Side-chain changes in a minibinder to a Chitinophaga phosphoesterase domain

An exposed β-strand edge flanked by both greasy and acidic side chains poses a mixed problem: a binder must satisfy backbone hydrogen bonds, cover nonpolar surface and accommodate charge. The site studied here, on a calcineurin-like phosphoesterase domain-containing protein from Chitinophaga, was of this kind. All structures and binding effects below were inferred by computation, and none was measured.

Target sequence: MKAYITDSHLGQELQTGNGISYINNPTAHTKNFKMILDDVAERGIKEIVFGGDIGSLEMNKWFFDVIAQRGFSLWMVLGNHDTFAAVSQYYPEPANYIKEDAAVRYIILDTSDNKIDVERLSWLKEMLNTDKEIVLFLHHPVLAINTPIEGLGAALKGRDELKDLLKGAPKKITIFCGHYHMIDETEEDNIYQYTTLAASYQIGKETADVEIDQSVCGYRIIDTTGGNITTEMVLLLTLP

Starting 75-residue minibinder: EIDYVIIEIDLDRDGNTIRVELRVYEGNRVLGVYRFWLRRMGDGDPDEVLELIVFYIRRFLRRALRRYRRRRGRD

The binder's third strand paired with the target's M233–L237 edge, and its helix lay over target I183–E187. Below, target residues are labelled as such, and all others belong to the binder. The starting design served as the first lead.

(1) In R19->Y/F36->L/R67->K, the original arginines had formed salt bridges with target E232 and E185, respectively, and F36 had rested on target M233. The variant was expected to be a much weaker binder and was set aside. It could not be placed reliably on the target. Losing a charge pair and an aromatic ring together may have been responsible.

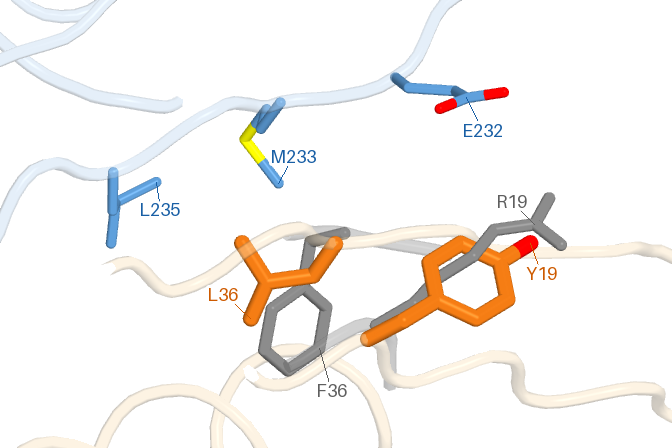
F36->L and R19->Y near target E232, M233 and L235, with old side chains gray, new ones orange and target residues blue. The close-ups each come from a single predicted structure, whose polar contacts are dashed; only those that persist from model to model count as bonds in the text.

(2) Y34->A/E48->I replaced a strand tyrosine lying against target E185 and a helix glutamate that grazed target L239. A far weaker binder was predicted, with no dependable bound structure. Alanine cannot cover the same surface as tyrosine, although the lost acid may also have mattered.

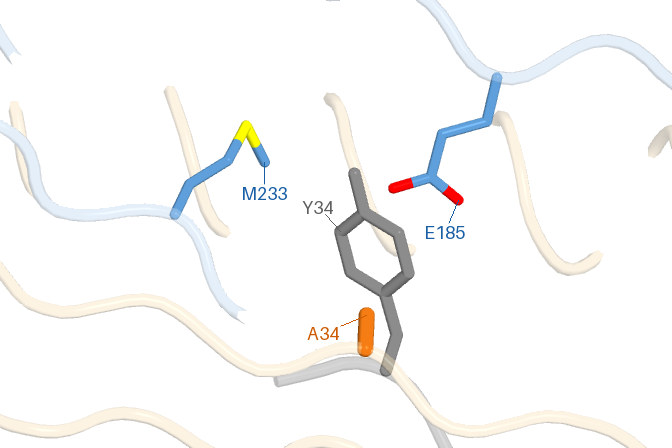
Y34->A with target E185 and M233.

(3) R35->Y/E48->L changed the same glutamate, together with an arginine that lay along target E232. This variant, too, was expected to bind much more weakly. Its binding mode was uncertain. Both changes exchanged charged side chains for less polar ones, which plausibly suited neither position.

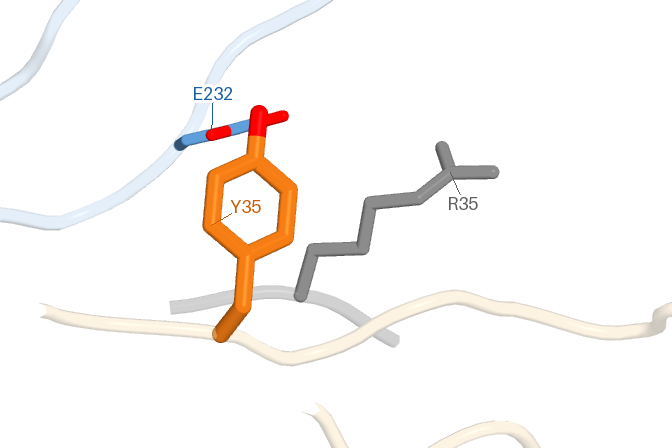
R35->Y beside target E232, with the variant superposed on the earlier pose.

(4) W37->Y/R59->Q/R67->K involved a tryptophan that touched target R43, E232 and V234, an arginine at the fringe of target K205, and the partner of target E185. The result was expected to be a stronger binder and became the current lead. Y37 preserved the tryptophan's contacts, including hydrogen bonds to target E232 and the backbone of target M233 and L235. K67 paired with target E187 instead, R35 gained a salt bridge to target E232, and Q59 made no persistent contact. Better charge matching may have helped, but no mutation was isolated.

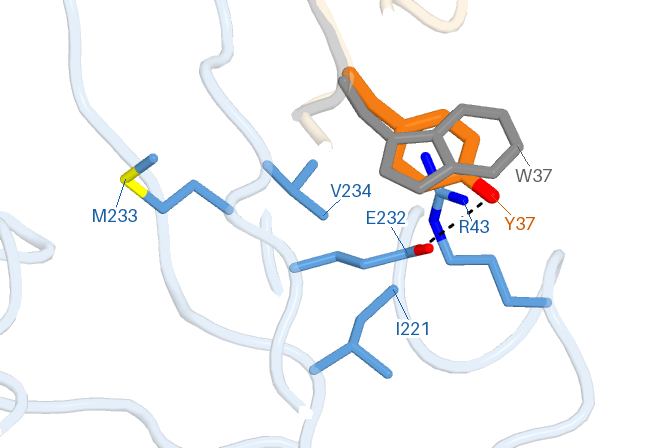
W37->Y among target R43, I221, E232, M233 and V234.

(5) Before T17->E/R63->I, the threonine only brushed target R43, while the arginine lay on target I183 with its charge near target K205. Predicted binding strengthened, and both mutations were carried forward. E17 formed a salt bridge with target R43, and I63 settled against target D184 and E185. Adding an attraction and removing a repulsion probably outweighed M41's lost contacts with target M35, L236 and the L237 backbone.

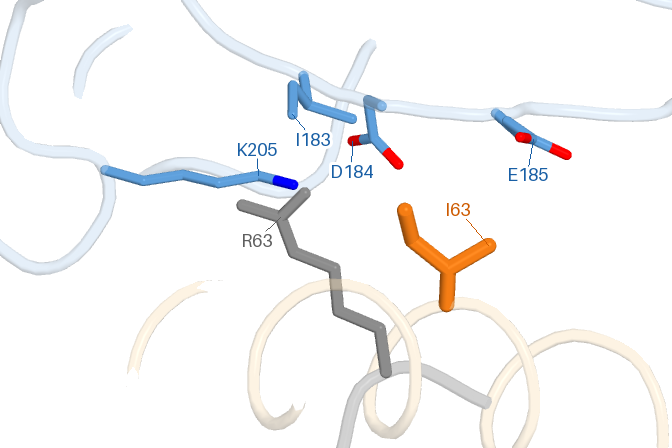
R63->I with target I183, D184, E185 and K205.

(6) F60->H/R66->L altered a ring on target I183 and an arginine that touched target N146 and paired with target D184. Expected binding was about unchanged, so the current lead stayed. H60 and L66 kept the packing contacts but not the salt bridge. A new hydrogen bond from Q59 to target E206 may have compensated.

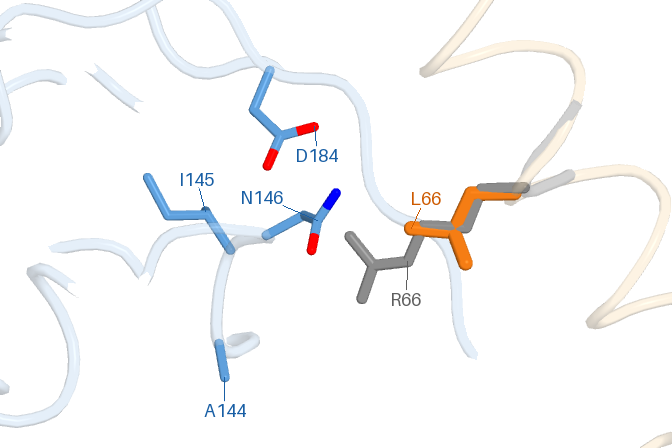
R66->L with target A144, I145, N146 and D184.

(7) R35->E/R40->K replaced a salt-bridge partner of target E232 and a loop arginine lying on target M35 and L236. The variant was expected to be a weaker binder. E35 set one acid beside another, and Y37 lost its hydrogen bond to target E232. Repulsion was the likelier cause, since K40, although it left target M35, kept target L236 and paired with target E42.

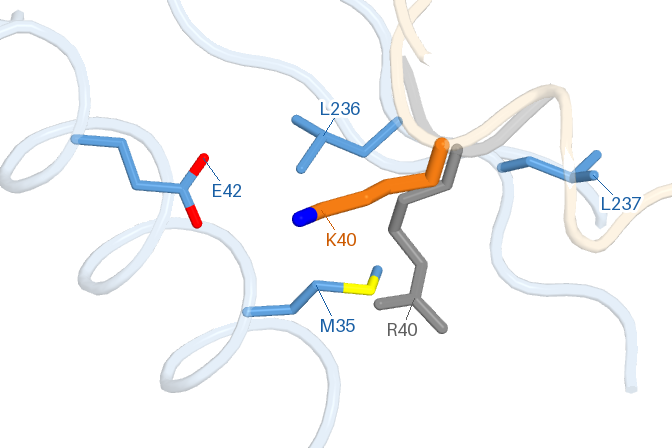
R40->K with target M35, E42, L236 and L237.

(8) In L38->S/R62->E/I63->T, the leucine had lightly touched target L235, the arginine had paired with target E206, and the isoleucine had covered target D184 and E185. Binding was predicted to weaken sharply. E62 now faced a like charge, T63 retained only target E185, and S38 remained marginal. Charge reversal and reduced nonpolar bulk could both have contributed.

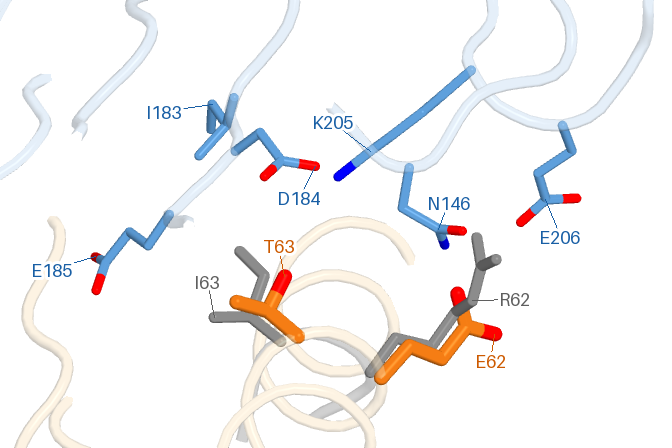
I63->T and R62->E with target N146, I183, D184, E185, K205 and E206.

(9) E17->Q/Y37->A/D43->A changed the acid paired with target R43, the ring on target E232 and V234, and a loop aspartate skimming target L237. The variant was expected to bind about as well as the current lead, which was retained. Q17 hydrogen-bonded to target R43, A43 reached target L239, and A37 kept the strand pairing. The ring at 37 thus appeared dispensable here, perhaps because R39 took over contact with target V234.

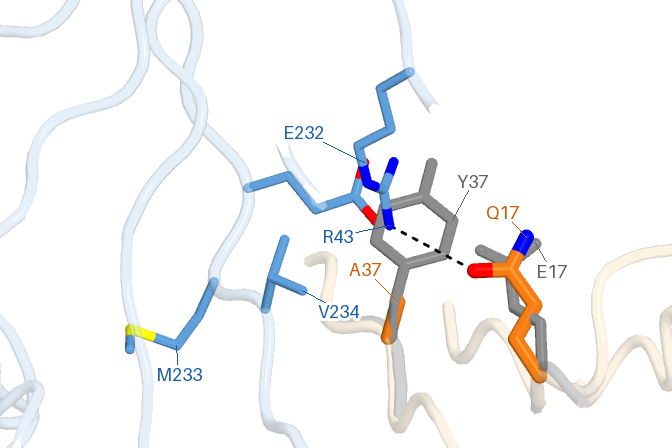
Y37->A and E17->Q with target R43, E232, M233 and V234.

(10) F36->M/R39->H/I63->V affected the ring on target M233 and L235, the arginine bridging target D39 and E42, and the isoleucine on target D184 and E185. A much weaker binder was expected. M36 lost target M233, and V63 scarcely reached target E185. H39 kept the backbone pairing and hydrogen-bonded to target D39, but both salt bridges vanished, as might be anticipated for a shorter, mostly neutral side chain.

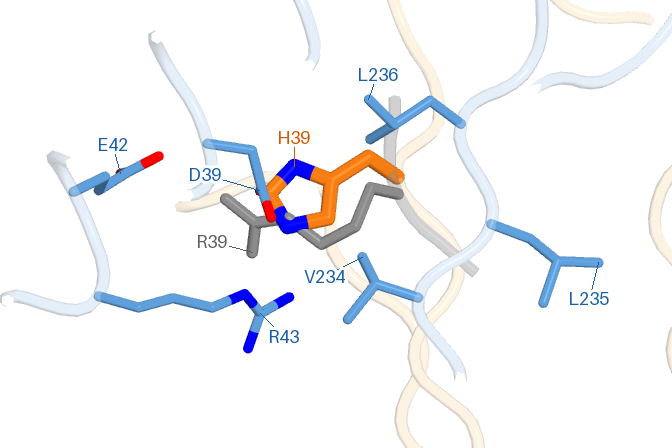
R39->H with target D39, E42, R43, V234, L235 and L236.

(11) R35->P/F36->S/Y56->E removed the arginine at target E232, the neighboring phenylalanine, and a helix tyrosine set among target I183, L197, V216 and L235. Predicted binding fell steeply, and no credible complex emerged. Proline could have distorted the strand, while serine and glutamate were poor chemical matches for nonpolar partners.

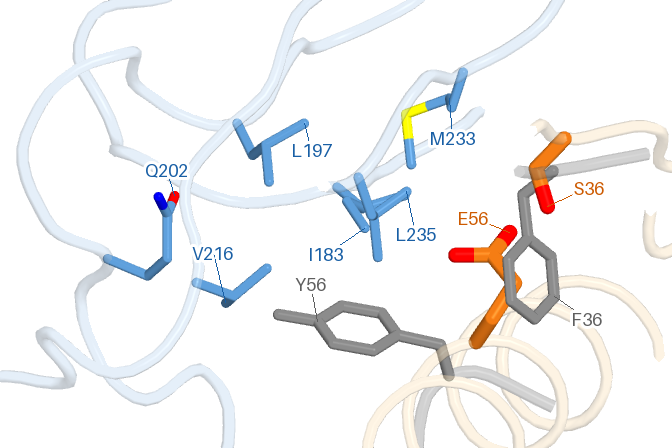
Y56->E and F36->S with target I183, L197, Q202, V216, M233 and L235.

(12) R39->Y/Y56->L exchanged the arginine at target D39 and E42 and the tyrosine in the same nonpolar patch. The pair was expected to give a far weaker binder, and its placement was unresolved. Tyrosine could not supply the salt bridges, and leucine, though hydrophobic, may have been too small to span the patch.

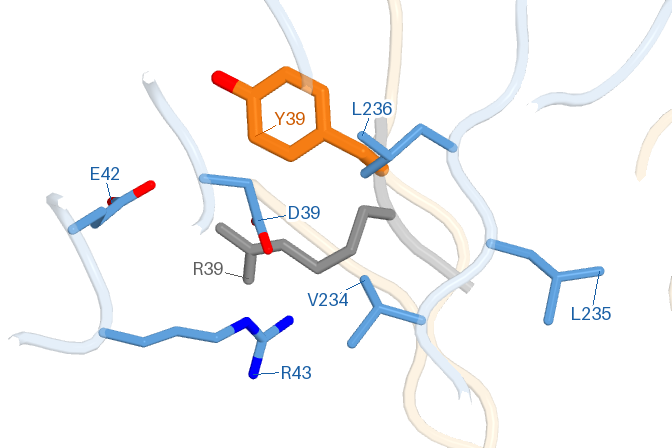
R39->Y with target D39, E42, R43, V234, L235 and L236.

(13) F36->Q/Y37->F/Y56->I changed the aromatic residues facing target M233, E232 and the V216 patch, respectively. Again a much weaker binder was predicted, without a trustworthy bound arrangement. Because alanine had been tolerated at 37, the rings lost at 36 and 56 were the more probable causes.

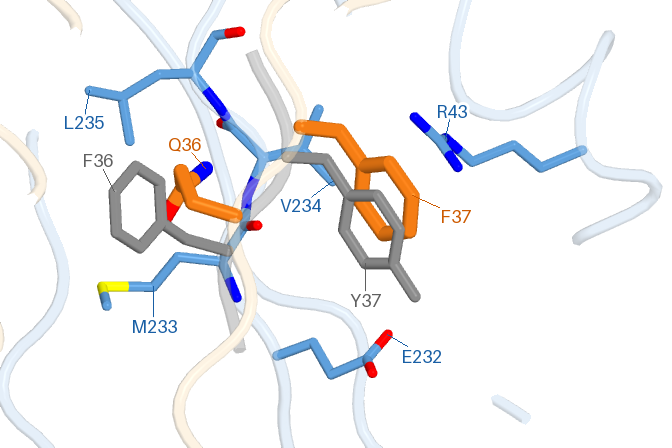
Y37->F and F36->Q with target R43, E232, M233, V234 and L235.

(14) I6->T/D12->S/L22->I concerned two strand residues and a loop residue, none in lasting contact with the target. The variant was expected to be neither stronger nor weaker and was not adopted. The replacements also stayed clear of the interface, which probably explained their lack of effect.

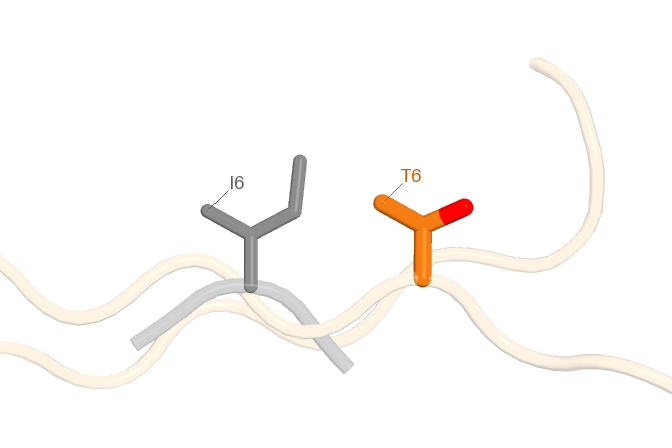
I6->T, with the earlier binder superposed on the new pose and no target residue near enough to draw.

(15) G44->Q/I53->L/A64->Q replaced a loop glycine just touching target L237 and two helix residues without stable target contacts. This was expected to be a stronger binder and became the current lead. Q44 lay on target L237 and L239 and hydrogen-bonded to the latter's backbone. Q64 hydrogen-bonded to target E185, while L53 remained out of contact. The glutamines plausibly extended the interface at both ends, offsetting lost contacts of F36 with target L235 and F60 with target I183.

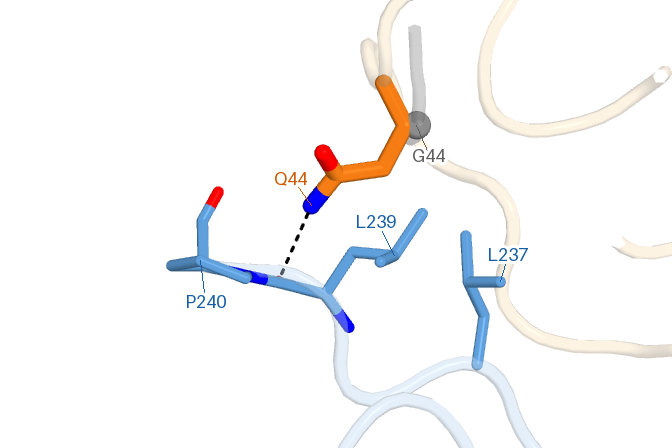
G44->Q with target L237, L239 and P240.

The best design overall combined the mutations of variants 4, 5 and 15. It had a confidently modelled interface and was expected to be a far stronger binder than the starting design.

Final sequence: EIDYVIIEIDLDRDGNEIRVELRVYEGNRVLGVYRFYLRRMGDQDPDEVLELLVFYIRQFLRIQLRKYRRRRGRD

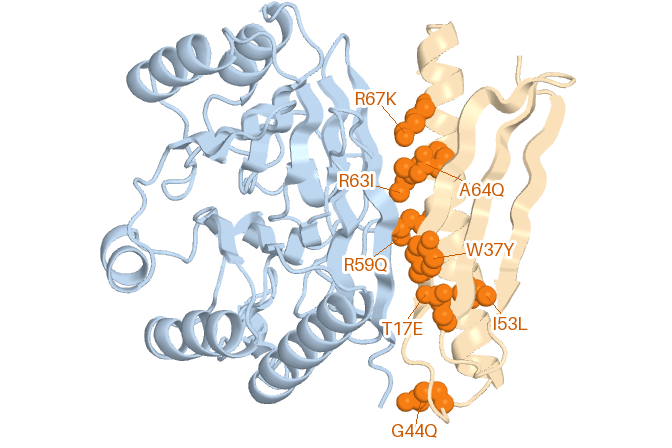
The final complex, with the target pale blue, the binder pale orange and side chains that differ from the start as orange spheres.

For this target, the predictions favored backbone pairing of binder residues 37 and 39 with target M233, L235 and L237, supported by aromatic F36 on target M233 and Y56 on target I183, V216 and L235. They favored positive charges at 35, 39, 62 and 67, facing target E232, D39/E42, E206 and E185/E187, respectively. An acid or amide at 17 suited target R43, isoleucine suited 63, and glutamines at 44 and 64 added peripheral hydrogen bonds. Positions 37, 60 and 66 tolerated substitution. The predictions disfavored acids at 35 or 62, loss of R39, nonaromatic residues at 36 or 56, smaller side chains at 63 and, more tentatively, alanine at 34 or aliphatic residues at 48. Because mutations were always tested in groups, each of these assignments remained an inference.